Interviewer: The target is a Pol polyprotein from Plakobranchus ocellatus, possibly a single domain of it: MSSNPVLILPDLNKQFVVRSDASSKAIGAVLLQEKDGILRPISYVSRKLLDREQNYPICEKECLGVVFAVHKFARYLMMRKFLLQVDSKVLTVMKINKSLNPRLLRWSLALQGFAYDVEHIPGPQNRISDILSRF

The starting design is an 87-residue minibinder: QNPAEAEAAQQRAKEVVDRLFAGLDRIFMEGPDNLEEIKEELRRFARSRQGAVREMLAEARRHPERYTPEFIQMVENAAALVERLAQ

Predicted complex (target, then binder):
């Protein structure tokens, strides 16, 4: 019967999970925690891409989405190590190319000061894309 | 141990951290692509934030009863980041 997702309140004693995603026109993120055996959303954020950002390759838009997500949720993510859930393409880019791509090097600087583990999730499980299609 | 004082103190810490990351986000999203230019912009910005962040850390250490351990960890990590970037 509900037409909107049910958001939970943050539990500061539990690990946070962050997902991000990108479309041709926007980036978005969701902060989540496990509750009752299921990852449940706490908060969603999004913004439209700048004109120059819309011209980035899709893998770089997705990495920009990670930086956006981490900075938007920073006050929670600075509290303890968190889990960053990403698509396999983002994972590949994050592993390979720190020294060869100035934009990716810039974004790796943006993530310093945070402690996180990285986990792959399949794209179809990433509900942020539904929100992003509305930009 | 006034609950209103604790709430106000925690709100001030949230605002300092939120303002820090709003500025960092803008630099990383809208700033130059050149690595050395962005490092210099980050250093300048971090130096501009040092006073507020140092006061936040000092207040949290003087009055730890107004915070939870998680808030103290957030404050310490944010302060360490600012000091690293300011170098």
């Amino acid at each position: 019967m509900s037409s909107n997702p049910v958001l939970i309140l943050p539990d500061l004693n539990k690990q946070f999970v962050v997902r991000s995603d990108a479309s041709s026109k926007a980036i978005g993120a969701v902060l989540l925690q496990e509750k009752d055996g299921i990852l449940r959303p706490i908060s969603y954020v999004s913004r439209k891409l700048l004109d120059r950002e819309q011209n980035y390759p899709i893998c770089e838009k997705e990495c920009l989405g990670v930086v956006f997500a981490v900075h938007k949720f920073a006050r929670y993510l600075m509290m303890r190590k968190f889990l960053l859930q990403v698509d396999s393409k983002v994972l590949t880019v994050m592993k390979i190319n720190k020294s060869l791509n100035p934009r990716l090097l810039r974004w790796s600087l943006a993530l310093q000061g945070f402690a996180y583990d990285v986990e792959h999730i399949p794209g179809p499980q990433n509900r942020i894309s539904d929100i992003l299609s509305r930009f | 141990q006034n609950p209103a004082e604790a709430e106000a103190a925690q709100q001030r810490a949230k605002e300092v951290v939120d303002r820090l990351f709003a500025g960092l986000d803008r630099i990383f999203m809208e700033g130059p692509d050149n690595l050395e230019e962005i490092k210099e912009e980050l250093r300048r910005f971090a130096r501009s934030r040092q006073g507020a962040v140092r006061e936040m850390l000092a207040e949290a250490r003087r009055h730890p009863e107004r915070y939870t351990p998680e808030f103290i960890q957030m404050v310490e990590n944010a302060a360490a980041l600012v000091e690293r970037l300011a170098q």

Where do they meet?

Designer: On a mostly helical target surface. The binder's first helix lies against target H71, A74 and R75 and extends toward R106. Its next loop and second helix meet the stretch around R106, while its third helix covers target M78 and M79. All structures and binding verdicts here come from computation, with no experimental measurement behind them.

Interviewer: Each change is to the binder, and each mutant is compared with the incumbent, the leading design at that point. What does E70->W do?

Designer: It is predicted to be strongly deleterious. E70, in the third helix, rests against target M79 and R80 and forms a salt bridge with R80. With tryptophan, the binder cannot be placed reliably. The bulky ring may be hard to accommodate here.

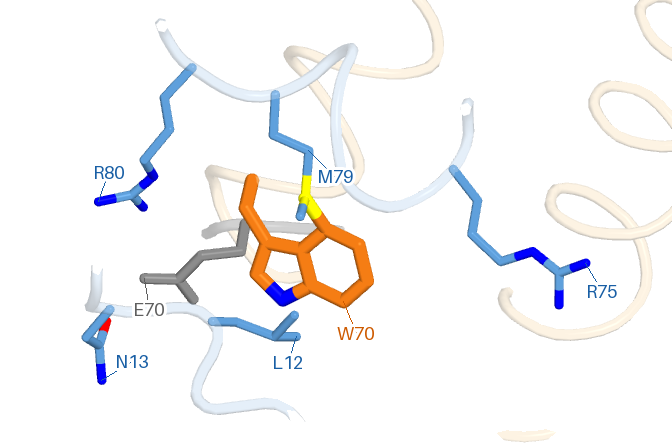
E70->W is shown near target L12, N13, R75, M79 and R80, with the old side chain gray, the new one orange and target residues blue. Each close-up shows one of several predicted models, with close polar atoms joined by dashes; some don't hold up in repeat predictions, and the text doesn't count them.

Interviewer: And R84->L, farther along that helix?

Designer: The modelled interaction gets much weaker. R84 only grazes target Q112 and G113, and leucine just brushes Q112. Such marginal contacts don't explain so large a loss.

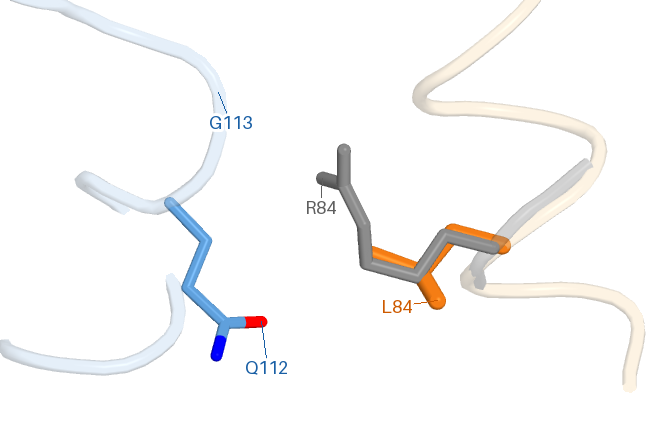
R84->L is shown beside target Q112 and G113.

Interviewer: What about E70->Q?

Designer: The calculation favors it, and this mutant becomes the incumbent. Glutamine gives up the salt bridge to target R80 but stays against M79, reaches L12 and hydrogen-bonds to N13. Elsewhere, binder I27 gains a backbone hydrogen bond to target R106. An amide can both donate and accept hydrogen bonds at about glutamate's size, which may suit this spot better than either a charge or a large ring.

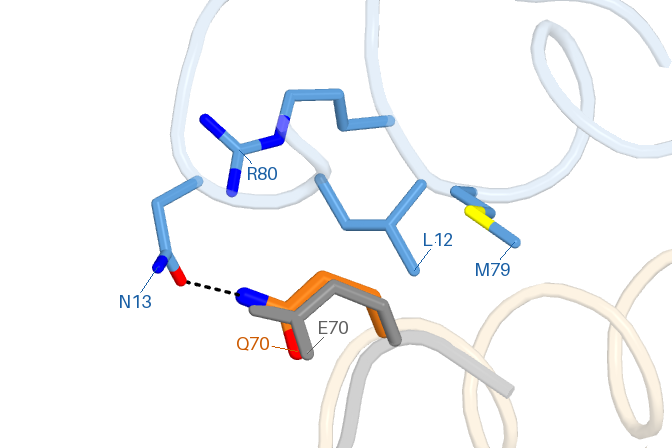
E70->Q is shown with target L12, N13, M79 and R80.

Interviewer: With Q70 in place, how does M74->F fare?

Designer: It is expected to be a much weaker binder. M74, in the third helix, nestles against target R75, M78 and M79. Phenylalanine misses M79, and the first helix suffers too: binder K14 and V17 lose target R75, and F21 loses H71. A rigid ring probably cannot settle where flexible methionine does, and so shifts its neighbors.

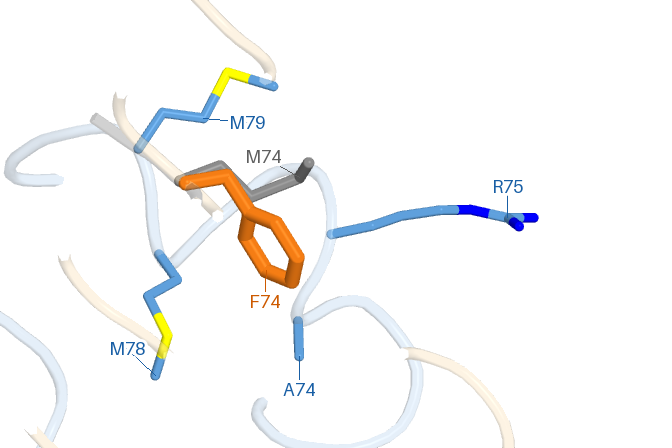
M74->F is shown among target A74, R75, M78 and M79.

Interviewer: What happens with F21->V and G31->S together?

Designer: The pair is heavily disfavored by the calculation. F21, in the first helix, spans target H71, A74, M78 and F114, whereas valine reaches only H71 and A74. In the loop, G31 has a backbone hydrogen bond to target R52, while serine merely skims R106. The bond from binder I27 to R106 disappears, binder F71 leaves target L12, and binder K14 sits near the like charge of target R75. Lost hydrophobic coverage is a plausible cause, but the two changes aren't separated.

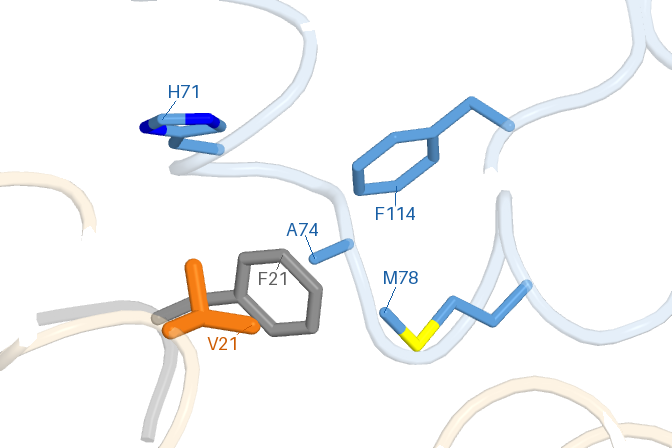
F21->V is shown with target H71, A74, M78 and F114.

Interviewer: How about the binder's F71->R?

Designer: The predicted effect is severely deleterious. This third-helix phenylalanine lies against target L12 and M79, and arginine leaves no trustworthy model of the complex. A charged group is presumably a poor partner for those nonpolar side chains.

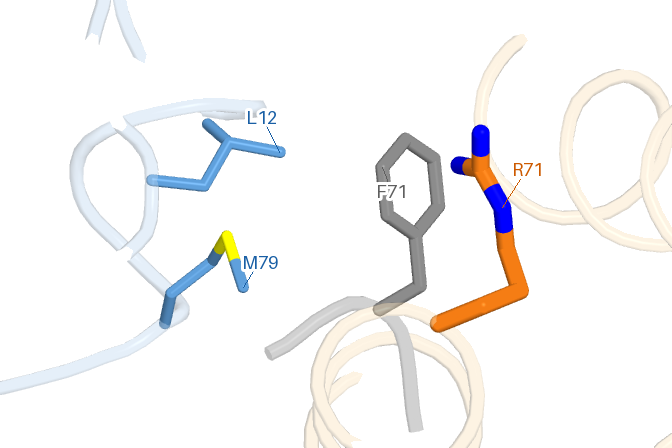
F71->R is shown near target L12 and M79.

Interviewer: And N77->P?

Designer: The calculation strongly disfavors it. N77 hydrogen-bonds to the backbone of target M78, and with proline the binder's placement becomes uncertain. Proline cannot donate that bond and tends to disrupt helices, so either effect could contribute.

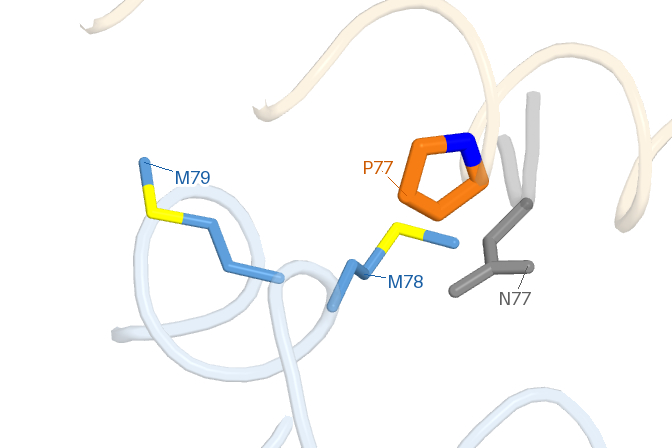
N77->P is shown beside target M78 and M79.

Interviewer: What comes of D33->S with K39->I?

Designer: Expected binding is far weaker. In the incumbent, loop residue D33 forms a salt bridge with target R106, and K39 in the second helix leans on target L109. The mutant has no dependable bound arrangement. Serine removes a charge and isoleucine shortens a long, flexible side chain, but neither can be singled out.

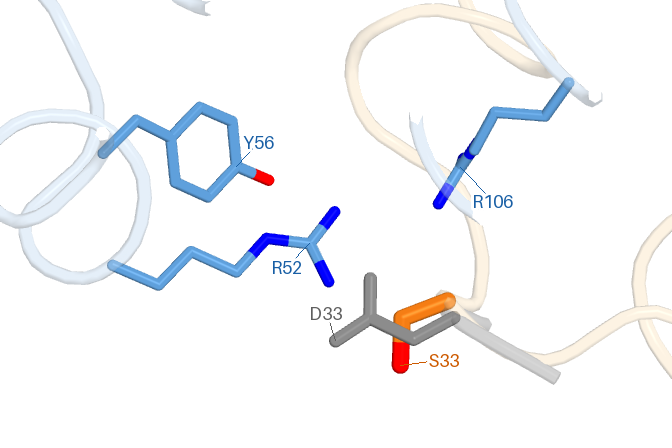
D33->S is shown with target R52, Y56 and R106, with the mutant laid onto the earlier design's pose.

Interviewer: And N77->Q combined with A78->Q?

Designer: Here the modelled interaction weakens sharply. Binder N77 bonds to the backbone of target M78, which binder A78 only just reaches, and with both glutamines the complex is no longer predicted with confidence. A longer amide might misplace the hydrogen bond, or the extra bulk at 78 might crowd the helix. Q70 remains the only change carried forward.

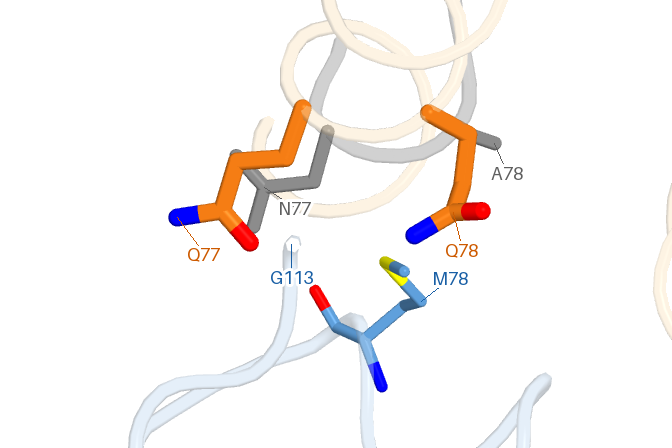
N77->Q and A78->Q are shown near target M78 and G113, with the mutant laid onto the earlier design's pose.

Interviewer: What does K14->Y do in the first helix?

Designer: It is predicted to be beneficial, making this the new incumbent. Lysine lies against target R75; tyrosine keeps that contact and adds M79, although binder F71 loses touch with target L12 and M79. The gain may come from replacing a positive charge beside arginine with a ring that can lie against both arginine and methionine.

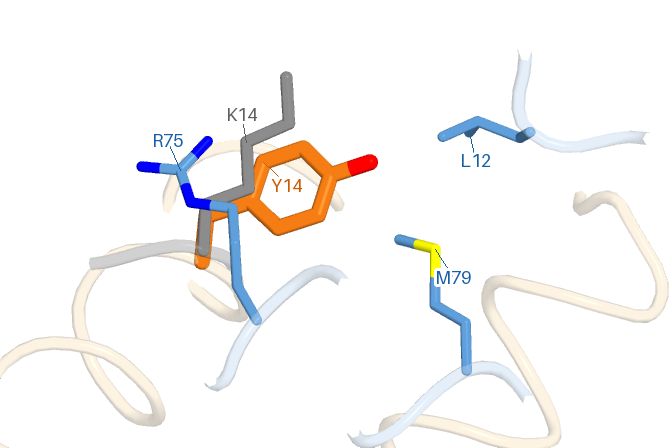
K14->Y is shown with target L12, R75 and M79.

Interviewer: On top of Q70 and Y14, what about D25->S and F28->Y?

Designer: This mutant is expected to be a stronger binder, so both first-helix changes are kept. Serine stays against target H71 but drops aspartate's hydrogen bond to it. Tyrosine preserves phenylalanine's contacts with target H71, R106, L109 and A110, and backbone hydrogen bonding now includes W107 as well as R106. Binder E30 also gains contact with target L50, and binder N77 settles against target M78. The helix may be seated better, though neither change can claim the credit alone.

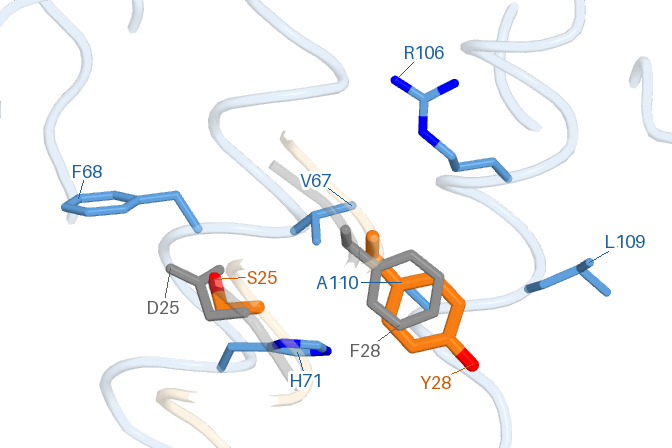
F28->Y and D25->S are shown with target V67, F68, H71, R106, L109 and A110.

Interviewer: How does E30->K compare with that incumbent?

Designer: It is predicted to be neutral and isn't kept. Like glutamate, lysine at this end of the first helix touches target L50, and it adds a backbone hydrogen bond to R52. That the charge can be reversed suggests it matters little here.

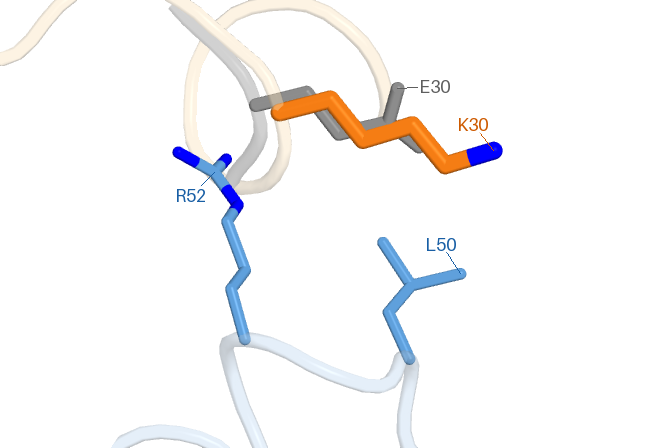
E30->K is shown beside target L50 and R52.

Interviewer: And D33->H in the loop?

Designer: The modelled interaction stays about the same, so D33 remains. Aspartate touches target P102 and forms a salt bridge with R106, while histidine only hydrogen-bonds to R106. A polar contact may be enough, without a negative charge.

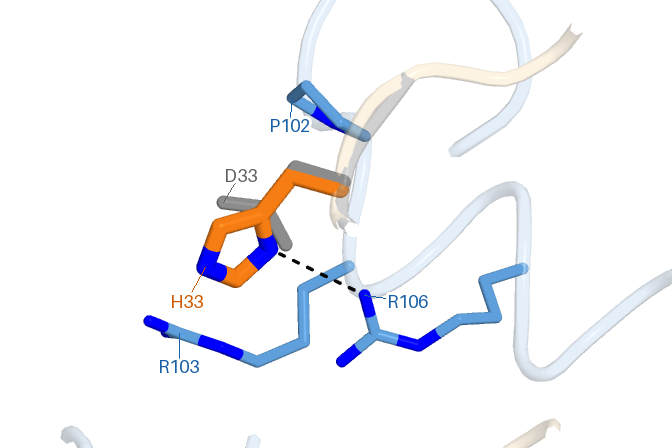
D33->H is shown with target P102, R103 and R106.

Interviewer: What about E30->D?

Designer: The calculation neither favors nor disfavors it, and the incumbent stands. The shorter acid leaves target L50 and forms a salt bridge with R52, but also approaches the negative E53. These effects may cancel, or, as lysine suggests, the position may simply be tolerant.

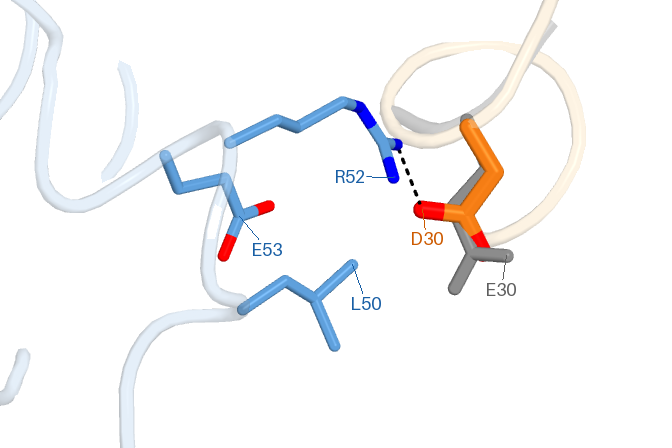
E30->D is shown near target L50, R52 and E53.

Interviewer: How does M74->W turn out?

Designer: It is expected to be a weaker binder and is set aside. Tryptophan keeps methionine's contacts with target R75, M78 and M79, and adds a hydrogen bond to the R75 backbone. Yet binder Y14, Q70 and Q73 all lose M79. As with phenylalanine, the ring seems to fit at its neighbors' expense.

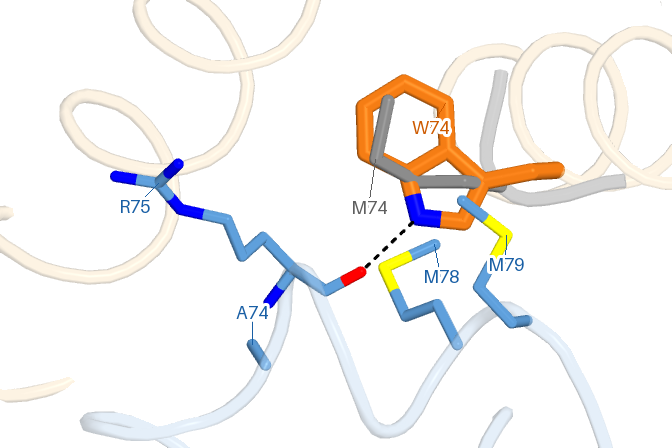
M74->W is shown among target A74, R75, M78 and M79.

Interviewer: And G31->I?

Designer: The prediction is neutral, so glycine stays. In the incumbent, this loop residue hardly reaches target R106, while isoleucine makes a backbone hydrogen bond to it. Binder D33 gains a salt bridge with target R103, but binder L35 loses target L105. The loop appears to trade contacts without a net gain.

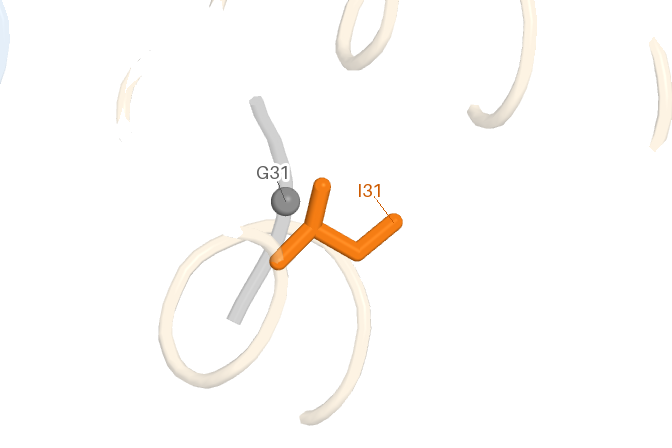
G31->I is shown with no target residue close enough to be drawn.

Interviewer: Which design comes out best overall?

Designer: The one carrying E70->Q, K14->Y, D25->S and F28->Y. It is predicted to bind far better than the start, with a confidently modelled interface.

Its sequence is: QNPAEAEAAQQRAYEVVDRLFAGLSRIYMEGPDNLEEIKEELRRFARSRQGAVREMLAEARRHPERYTPQFIQMVENAAALVERLAQ

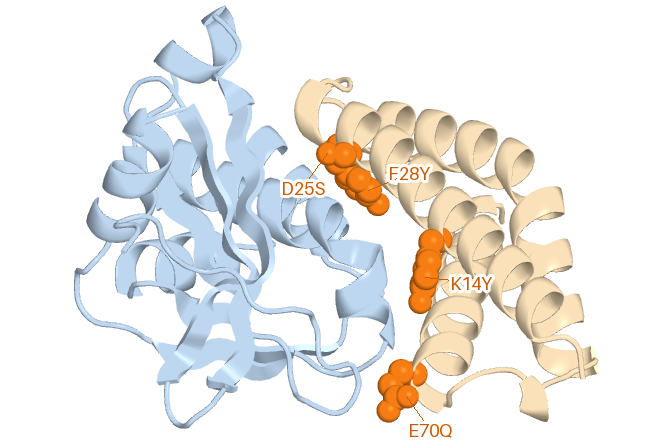
The whole final complex is shown with the target pale blue, the binder pale orange and the side chains that differ from the start as orange spheres.

Interviewer: So what does this target want from a binder?

Designer: The predictions favor aromatic side chains along the first helix: Y14 against target R75 and M79, F21 across H71, A74, M78 and F114, and Y28 between H71 and the R106 helix, adopted together with a small S25. Binder D18 pairs with target R75 and M29 covers L64, V67 and F68, though neither is varied here.

In the third helix, they favor a neutral amide at 70 near target N13, flexible methionine at 74, and asparagine at 77 to bond with the target M78 backbone. Near target R106, aspartate or histidine serves at binder 33, and positions 30 and 31 allow some variety.

They argue against tryptophan at binder 70, aromatic rings at 74, arginine at 71, proline at 77 and, for unclear reasons, leucine at 84. The paired changes at 21 and 31, 33 and 39, and 77 and 78 are also disfavored, without showing which member is responsible. Above all, the predictions favor side chains that fit alongside their neighbors, since an added hydrogen bond may not repay the contacts it displaces.